Side-Chain Changes in a Nanobody Against a DJ-1/PfpI Protein

The target was a DJ-1/PfpI domain-containing protein from Eubacteriales, possibly a single domain of it.

Target sequence: MGESDAVRKAILAMNDAGKIVAAVCAAPGVLGKYGLLEGKTACSFPQHEKNLIGATVVREPVVVDGNIVTSRGLGTTMDFGLKLLELLEGKEKSDEIAHKTVYREKN

Starting nanobody, the binder, numbered sequentially along its chain: QVQLVETGGGLVQTGGSLRLSCKASGRDGSILITGWFRQAPGKERDFVAKILWSYGTATYADSVKGRFTISRDNASNMVYLLMNNLKPEDTAVYYCAAVWTFPLGDGRPVYGLYWGQGTQVTVSS

Computed backbone of the complex, before any changes:
């Protein structure tokens, strides 16, 4: 209960306009409580999965469903960041950064 | 609500200059990253430049390095793109974009990606 009503309204307006709304760890649960996840697939930190109200909970590093992007926690933050980069700058740029940071590369 | 409004587009001759401006407004949350993208007719939207709001670190597409400069003014929430030595291939609608953060009560952010409506830049021979 720490966020202001103004912040809640801003997030709801962003979602209503179809803007990308992205959250990781516990924050996806707040989106669920605000009603943004109804009928969508989503993920969060395990203890907050109960807060993904109306969602089909999936346990993938990053989930994109329409305008909503969710991720699970510290261990998936690179996945989350690369997805946001892809949505902003395109897949080619995101793949370039993944390669430069040796993200999940074995060789 | 967050709004991005571009101005400064227009018609200019090859070799000329233009300065694009983007006013970013929103009373809740703050800017994390801003940037410029462009879209020529029949083409996909291309990255042009971005700037990290806090440190002012700029990144450019290879096609504009040395010719374009992105800057921002924290006090006015303005982002600028100074375009020098313009070429016909720079002709496009230029879009301002931002990654905005909204802090929750525990300080964790919710992120939003915003785009402006665009401003036309036309570079004539």
């Amino acid at each position: 209960m720490g966020e202001s009503d103004a912040v809640r309204k801003a997030i709801l307006a962003m979602n209503d306009a179809g803007k990308i709304v992205a959250a990781v760890c516990a924050a996806p649960g707040v989106l669920g409580k605000y009603g943004l996840l109804e009928g969508k697939t989503a993920c969060s930190f395990p203890q907050h999965e109960k807060n993904l109200i109306g969602a089909t909970v999936v346990r993938e590093p990053v989930v994109v469903d329409g305008n909503i992007v969710t991720s699970r926690g510290l261990g998936t933050t690179m996945d989350f960041g690369l997805k946001l980069l892809e949505l902003l700058e395109g897949k080619e740029k995101s793949d370039e950064i993944a390669h430069k940071t040796v993200y999940r590369e074995k060789n | 609500q967050v709004q991005l409004v571009e101005t400064g587009g227009g018609l200019v001759q090859t070799g000329g200059s233009l300065r694009l401006s983007c006013k970013a407004s929103g009373r809740d949350g703050s800017i994390l990253i801003t940037g410029w993208f462009r879209q020529a007719p029949g083409k996909e939207r291309d990255f042009v430049a971005k700037i990290l709001w806090s440190y002012g670190t700029a990144t450019y597409a290879d096609s504009v390095k040395g010719r374009f400069t992105i800057s921002r003014d924290n006090a006015s929430n303005m982002v600028y793109l100074l375009m020098n030595n313009l070429k016909p291939e720079d002709t496009a609608v230029y879009y301002c974009a931002a990654v905005w953060t909204f802090p929750l009560g525990d300080g964790r952010p919710v992120y939003g990606l915003y785009w402006g409506q665009g401003t036309q830049v036309t570079v004539s021979s």

All the structures and binding effects described here were computed, and none was measured.

The first variant made two changes in the binder's CDR3, Gly105→Glu and Arg108→Gly. Gly105 had grazed target Gly2 and Glu3, while Arg108 had rested on target Ala26. The modelled interaction stayed about the same, so the starting design remained the parent sequence. Glu105 was as peripheral as the glycine, and Gly108 only brushed target Ala27, suggesting that the arginine had contributed little.

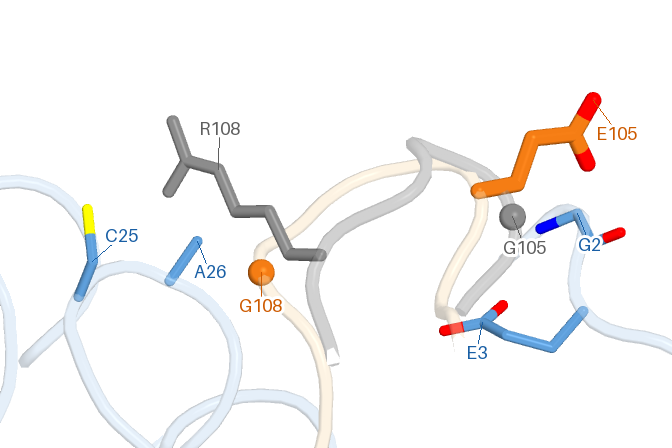
Gly105→Glu and Arg108→Gly with target Gly2, Glu3, Cys25 and Ala26, showing old side chains in gray, new ones in orange and target residues in blue. Throughout, dashed lines are the polar contacts of just the one model drawn; the text counts only contacts that most of the models share.

Next came Asp28→Thr in CDR1 and Pro103→Tyr in CDR3. Asp28 had lain against target Ala6, and Pro103 had skimmed target Val7. The modelled interaction got stronger, and this variant became the parent sequence. Thr28 reached both Ala6 and Val7, while Tyr103 still only skimmed Val7, and binder Leu113 lost its backbone hydrogen bond to target Ile20. An uncharged threonine may suit this nonpolar helix face better than aspartate, though either change could be responsible.

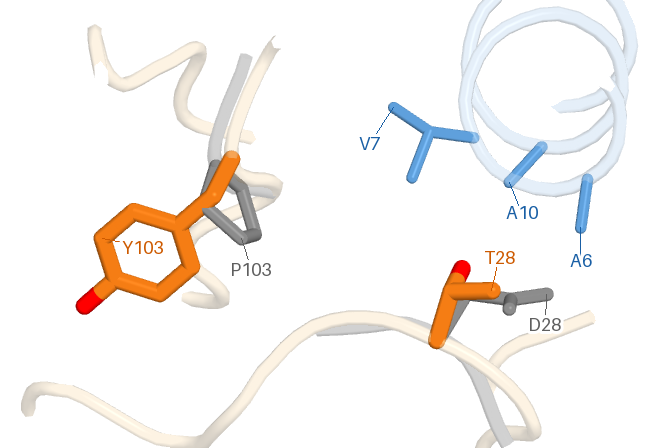
Asp28→Thr and Pro103→Tyr with target Ala6, Val7 and Ala10.

Phe102→Trp and Arg108→Tyr altered CDR3 residues that had contacted target Ala10 and Met14, and target Ala26, respectively. The modelled interaction weakened. Trp102 spread onto target Val7 and Ile11 as well, Tyr108 sat on target Cys25, and Leu113 regained its hydrogen bond, but binder Leu104 left target Ala27. The bulky rings may have displaced the loop between them.

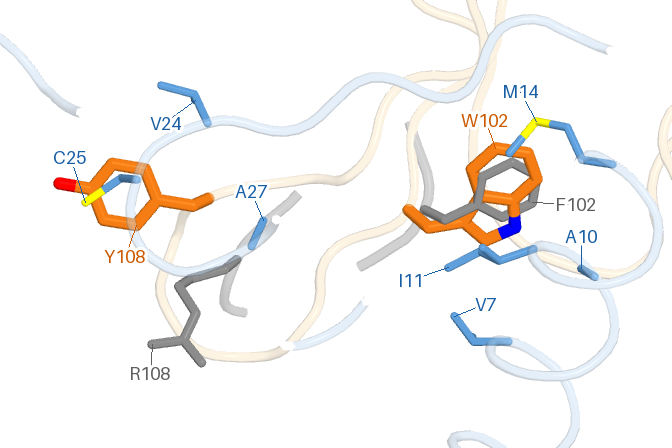
Phe102→Trp and Arg108→Tyr with target Val7, Ala10, Ile11, Met14 and Cys25.

Another variant paired Phe102→Met with Tyr103→His, replacing the ring on target Ala10 and Met14 and its neighbour at the edge of target Val7. Here the modelled interaction was much weaker. Met102 touched target Ile11 and Met14 but not Ala10, and His103 remained marginal. A flexible chain may cover this helix less well than a flat ring, although the histidine could share the blame.

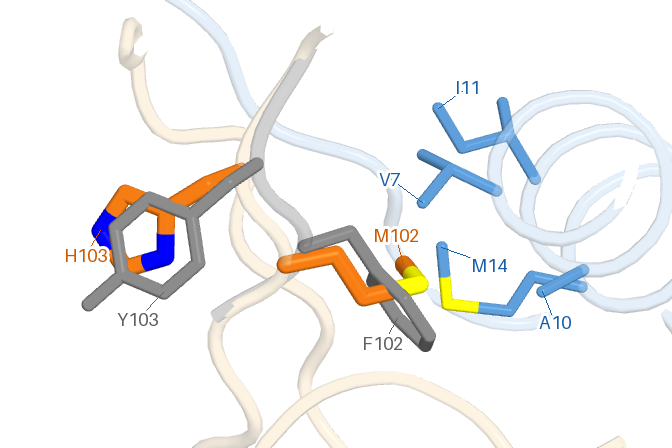
Phe102→Met and Tyr103→His with target Val7, Ala10, Ile11 and Met14.

The same two parent residues, on target Ala10 and Met14 and near Val7, then underwent Phe102→Tyr and Tyr103→Trp. The modelled interaction hardly moved, and the parent sequence was kept. Tyr102 covered target Ala10, Ile11 and Met14, Trp103 grazed target Glu3 and Val7, and binder Tyr111 stopped packing against target Ala22. Keeping a six-membered ring at 102 probably preserved the fit.

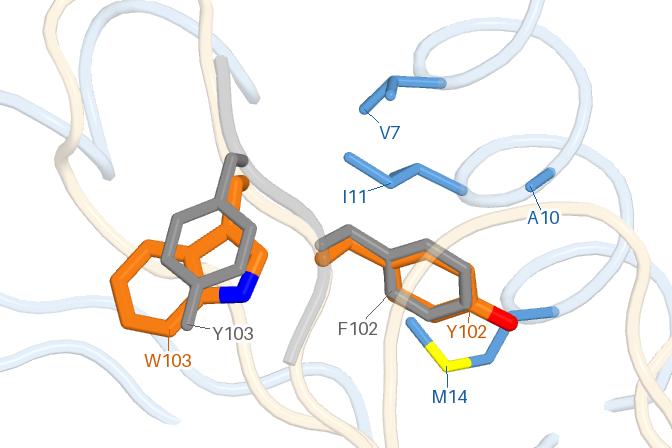
Phe102→Tyr and Tyr103→Trp with target Val7, Ala10, Ile11 and Met14.

Lys50→Asp in CDR2 was combined with Tyr111→Trp in CDR3. Lys50 had formed a salt bridge with target Glu89. Tyr111 had contacted target Ala22 and Phe80, with a hydrogen bond joining its backbone to that of Ala22. The modelled interaction became far weaker, and no reliable complex emerged. Aspartate would be expected to repel Glu89, and tryptophan might crowd the tyrosine's site.

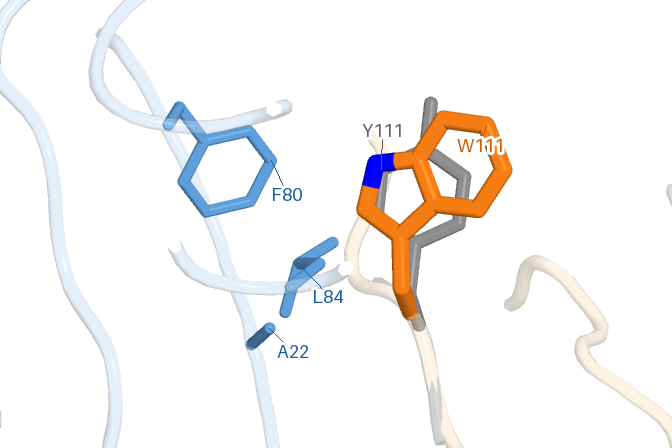
Tyr111→Trp, laid onto the parent's pose, with target Ala22, Phe80 and Leu84.

Leu32→Asp changed a CDR1 residue with no consistent target contact, while Tyr103→Pro restored the original residue beside target Val7. The result was a weaker modelled interaction. Neither new residue gained a contact. Binder Thr28 shifted from target Ala6 to Ala10, Arg108 moved from target Ala26 to Val24, and Leu113 recovered its hydrogen bond. Any effect was probably indirect, through the shape of the loops.

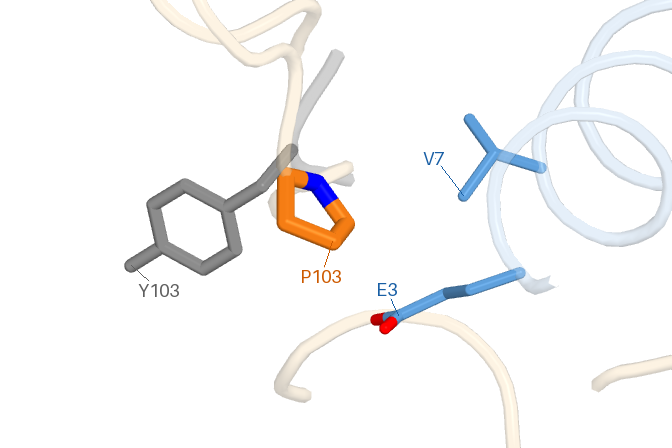
Tyr103→Pro with target Glu3 and Val7.

Tyr103→Leu came with Leu113→Tyr. The old tyrosine had only brushed target Val7, whereas Leu113 had nestled among target Ile20, Leu87 and Leu88. The modelled interaction weakened sharply, leaving the binder's placement uncertain. A long ring with a polar tip may fit that aliphatic cluster poorly, but the changes were not separated.

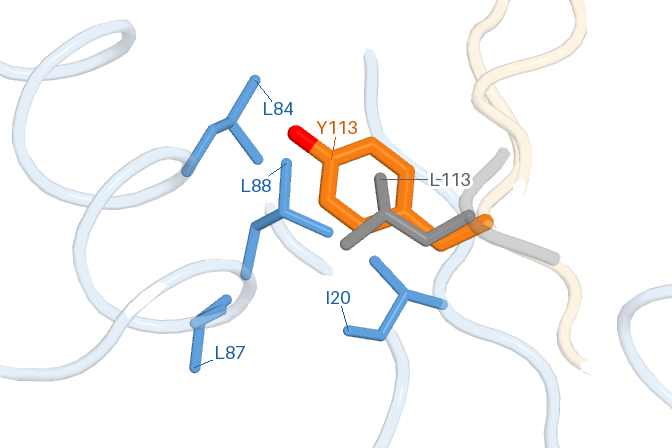
Leu113→Tyr with target Ile20, Leu84, Leu87 and Leu88.

Val110→Met and Tyr114→Trp enlarged two CDR3 residues. Val110 had sat against target Ile11 and Leu31, and Tyr114 against target Met14 and Lys19. A much weaker modelled interaction followed, without a dependable binding arrangement. One or both sites may have lacked room for the extra bulk.

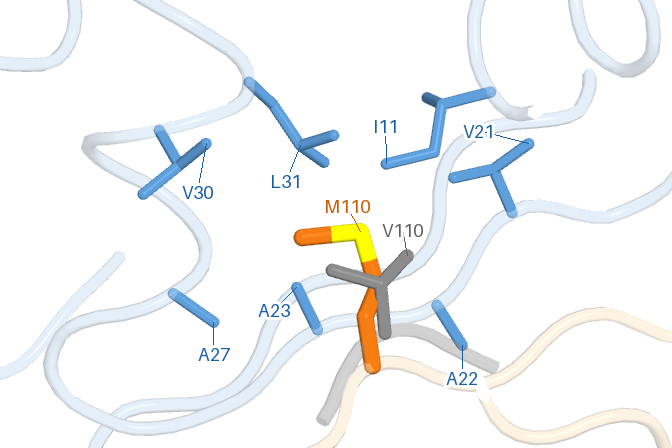
Val110→Met with target Ile11, Ala22, Val30 and Leu31.

Arg108→Met and Tyr114→Ala replaced the arginine on target Ala26 and the tyrosine on target Met14 and Lys19. The modelled interaction grew stronger, and both changes entered the parent sequence. Met108 covered target Ala26 and Ala27, and Ala114 kept the Lys19 contact. Binder Val2 now reached Met14, and Leu113 regained its backbone bond to target Ile20. Methionine plausibly suited the nonpolar alanines, while the smaller residue at 114 may have let the binder settle closer.

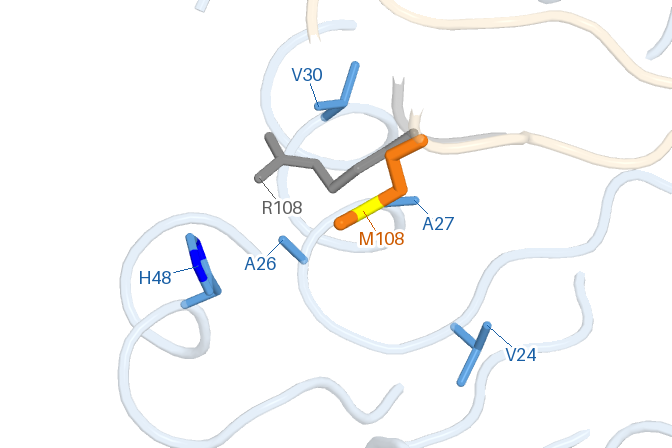
Arg108→Met with target Val24, Ala26, Ala27 and Val30.

At the beginning of CDR3, Val99→Gln was paired with Thr101→Ala. Val99 had lightly touched target Leu88, and Thr101 had no lasting target contact. This pair strengthened the modelled interaction and was carried forward. Gln99 merely grazed target Leu84, and Ala101 made no steady contact, so the contacts did not explain the gain.

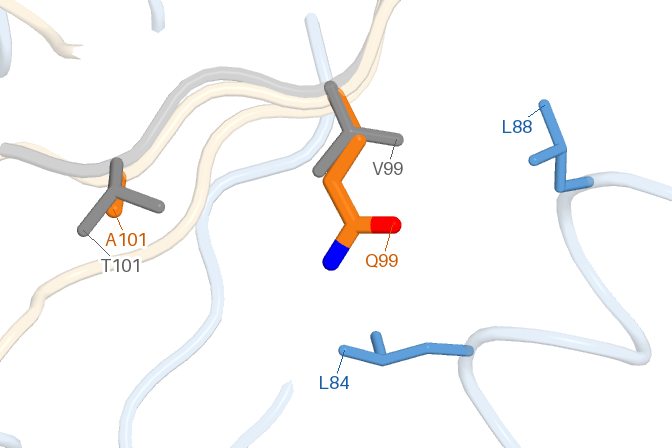
Val99→Gln and Thr101→Ala with target Leu84 and Leu88.

Pro109→Ile and Ala114→Gly changed CDR3 residues that had skimmed target Ala27 and rested on target Lys19, respectively. The modelled interaction got far weaker. Ile109 formed a backbone hydrogen bond with target Ala22 and binder Met108 reached target Val30, but Gly114 scarcely met Lys19. Binder Leu104 lost target Ala27, and framework Trp115 lost target Ile20 and Leu87. Removing a proline and adding a glycine may both have loosened the loop.

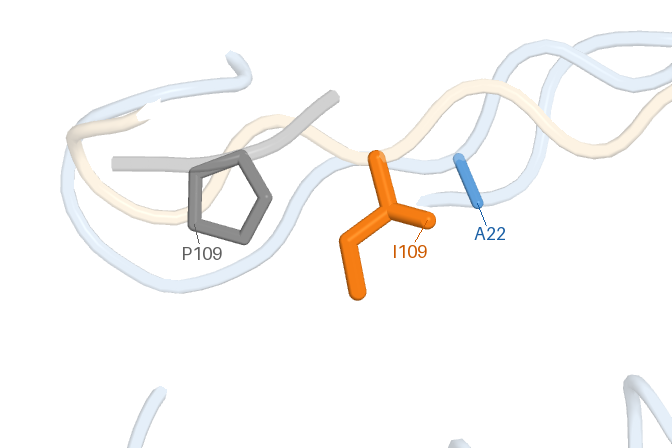
Pro109→Ile with target Ala22.

Phe102→Ile and Tyr111→Arg replaced the rings on target Ala10, Ile11 and Met14 and on target Phe80, the latter residue also being backbone-bonded to target Ala22. The modelled interaction was greatly weakened, and the binder had no well-defined position. Losing both aromatic surfaces while bringing a charge to a hydrophobic patch was a plausible cause.

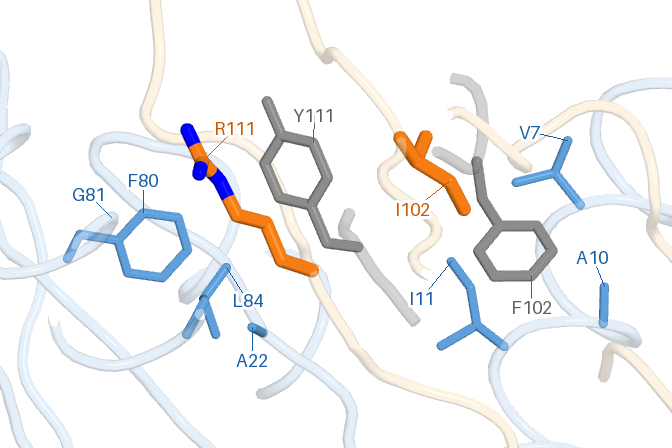
Phe102→Ile and Tyr111→Arg, laid onto the parent's pose, with target Ala10, Ile11, Ala22 and Phe80.

Thr28→Ser accompanied Gln99→Trp. Thr28 had by then been lying on target Ala6, Val7 and Ala10, and Gln99 at the fringe of target Leu84. The modelled interaction came out stronger, making this the new parent sequence. Ser28 only brushed the helix, but Trp99 packed into target Ile20, Leu84, Leu87 and Leu88.

Around it, binder Val2 gained a backbone hydrogen bond to target Lys19, Tyr111 settled onto target Ala22, and Leu113 onto Leu87. Binder Trp100 left target Met14, and Trp115 left Ile20 and Leu87. Filling the hydrophobic patch with the indole ring was the likeliest explanation, though the serine was not tested alone.

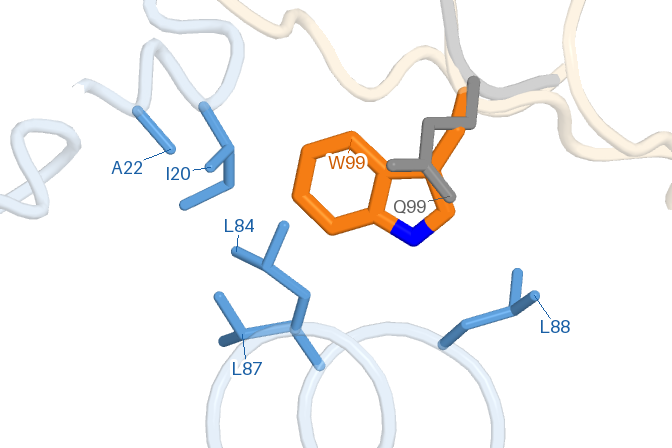
Gln99→Trp with target Ile20, Ala22, Leu84, Leu87 and Leu88.

Leu104→Arg was tried with Tyr111→Phe. Leu104 had contacted target Ala27 and Val30, and Tyr111 had covered target Ala22, Phe80 and Leu84 alongside its backbone bond. The modelled interaction turned much weaker, with no trustworthy structure for the complex. A charge on the nonpolar Ala27 and Val30 surface seemed the harsher change, but losing the tyrosine hydroxyl may also have mattered.

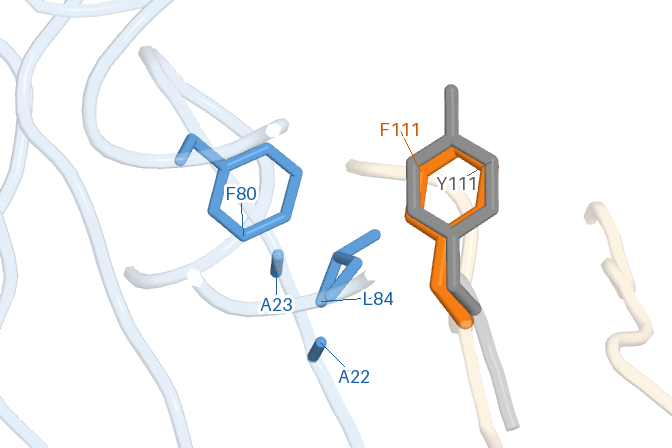
Tyr111→Phe, laid onto the parent's pose, with target Ala22, Ala23, Phe80 and Leu84.

Tyr111→Leu and Leu113→Tyr swapped the residues whose backbones bonded to target Ala22 and Ile20. Tyr111 had also packed against target Ala22, Phe80 and Leu84, and Leu113 against Ile20 and target Leu87. The swap left the modelled interaction far weaker. Both bonds survived, but Leu111 missed Leu84, and Tyr113 traded Leu87 for target Leu88.

Binder Gln1 and Leu104 picked up target Ala13 and Val7, respectively, while Val2 lost its bond to target Lys19, Phe37 left Leu88, and Lys50 stopped packing on target Glu89. Backbone pairing evidently could not make up for side chains that probably fitted less well.

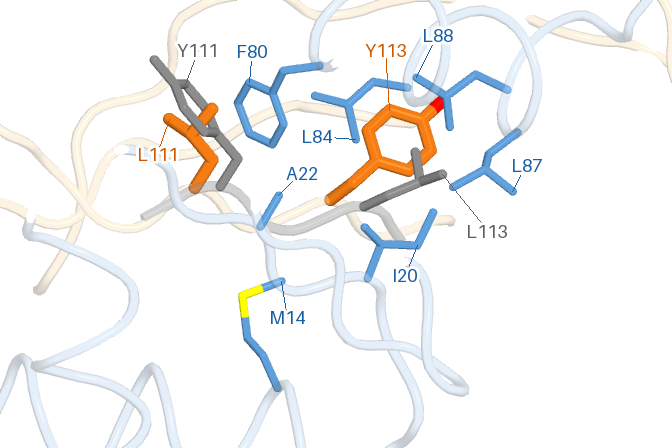
Tyr111→Leu and Leu113→Tyr with target Ile20, Ala22, Phe80, Leu84, Leu87 and Leu88.

Trp99→Val and Tyr111→Arg removed the rings lying on target Ile20, Leu84, Leu87 and Leu88 and on target Ala22, Phe80 and Leu84. The modelled interaction got weaker. Val99 only grazed Leu88, while Arg111 kept the backbone bond and the Ala22 and Leu84 contacts but lost Phe80. Binder Val2 lost its hydrogen bond, Met108 left target Ala26, and Leu104 moved off target Ala27 toward Val7. Arginine could thus be accommodated, but poorer hydrophobic coverage likely carried a cost.

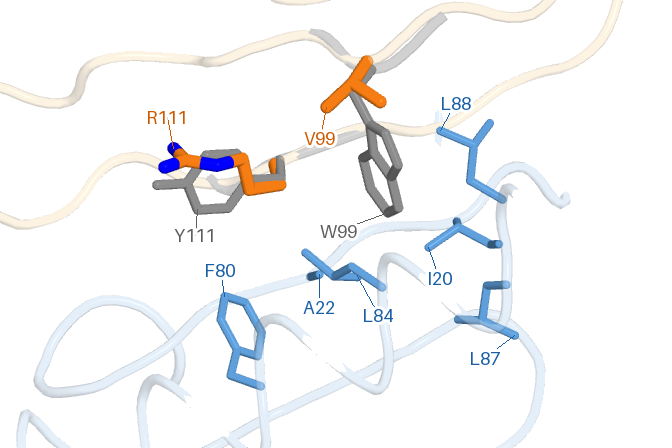
Trp99→Val and Tyr111→Arg with target Ile20, Ala22, Phe80, Leu84, Leu87 and Leu88.

Leu104→Phe and Gly112→Val altered the leucine on target Ala27 and Val30 and a CDR3 glycine just touching target Met14 and Ile20. The modelled interaction weakened greatly, and no convincing complex was predicted. A branched valine between the backbone-bonded residues 111 and 113 may have obstructed their approach, or the phenylalanine may have been too large.

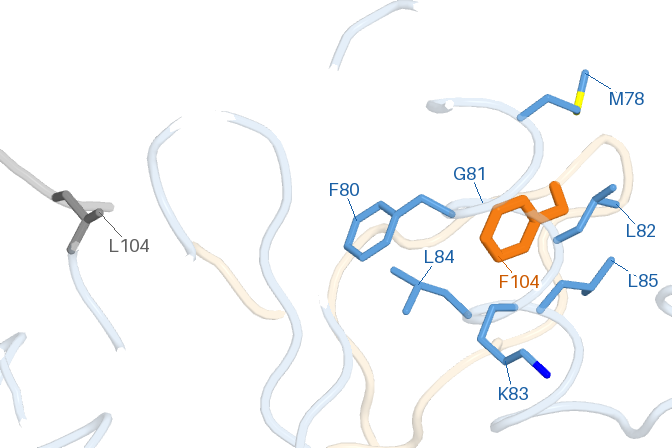
Leu104→Phe, laid onto the parent's pose, with target Met78, Phe80, Gly81 and Leu84.

Phe102→Trp was also combined with Leu104→Gln, replacing the side chains on target Ala10, Ile11 and Met14 and on target Ala27 and Val30. Once more the modelled interaction was weaker. Trp102 added target Val7, and Gln104 kept Val30, left Ala27 and both touched and hydrogen-bonded to target Tyr34. However, binder Met108 lost target Ala26 and Ala27, and Tyr111 lost target Leu84. The local gains may have come at the expense of the rest of the loop.

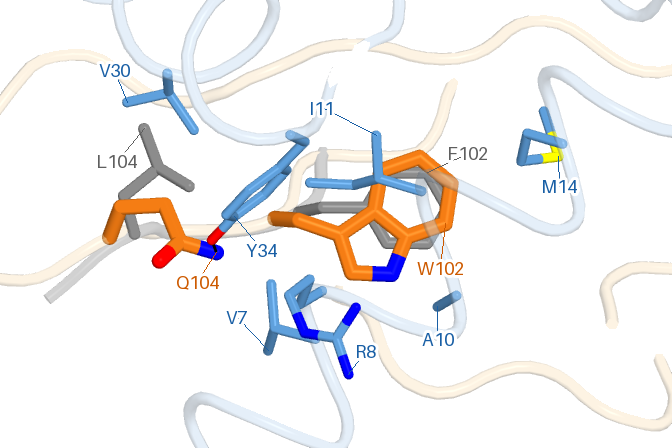
Phe102→Trp and Leu104→Gln with target Val7, Ala10, Ile11, Met14, Val30 and Tyr34.

The best design overall was therefore the variant that introduced Ser28 and Trp99. Relative to the start it carried Asp28→Ser, Val99→Trp, Thr101→Ala, Pro103→Tyr, Arg108→Met and Tyr114→Ala. Its modelled interaction was far stronger, and its interface was predicted with confidence.

Final sequence: QVQLVETGGGLVQTGGSLRLSCKASGRSGSILITGWFRQAPGKERDFVAKILWSYGTATYADSVKGRFTISRDNASNMVYLLMNNLKPEDTAVYYCAAWWAFYLGDGMPVYGLAWGQGTQVTVSS

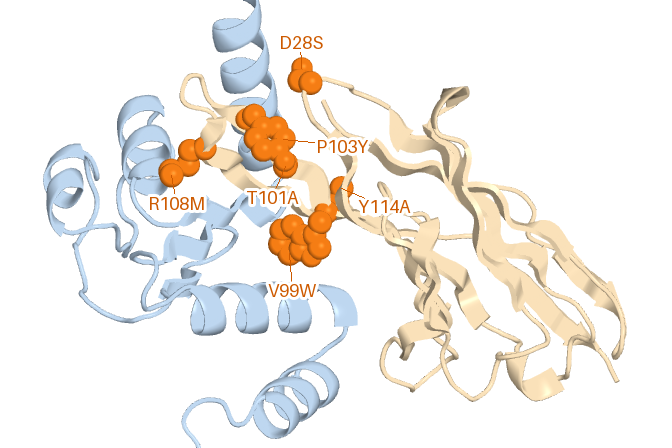
The whole final complex, with the target pale blue, the binder pale orange and side chains that differ from the start as orange spheres.

For this target, the predictions favored a largely hydrophobic CDR3 whose backbone paired with target Ile20 and Ala22 through binder Leu113 and Tyr111. They favored tryptophan at 99 and leucine at 113 against the cluster around target Ile20 and Leu87, tyrosine at 111 on target Phe80 and Leu84, and phenylalanine or perhaps tyrosine at 102 on target Ala10, Ile11 and Met14. Aliphatic Leu104, Met108 and Val110 covered the target helix from Ala26 to Leu31, and a small alanine at 114 sat beside target Lys19. Binder Lys50 supplied a positive charge for target Glu89, with framework Phe37, Phe47 and Trp115 packing nearby.

The predictions argued against a negative charge at 50, charged or polar replacements at 104, tryptophan at 102, tyrosine at 113, replacing Tyr111, added bulk at 110 or 112, and a more flexible loop. Because the changes came in pairs, each of these preferences remained an inference. Extra contacts or hydrogen bonds at one position did not ensure a stronger modelled interaction when packing elsewhere was lost.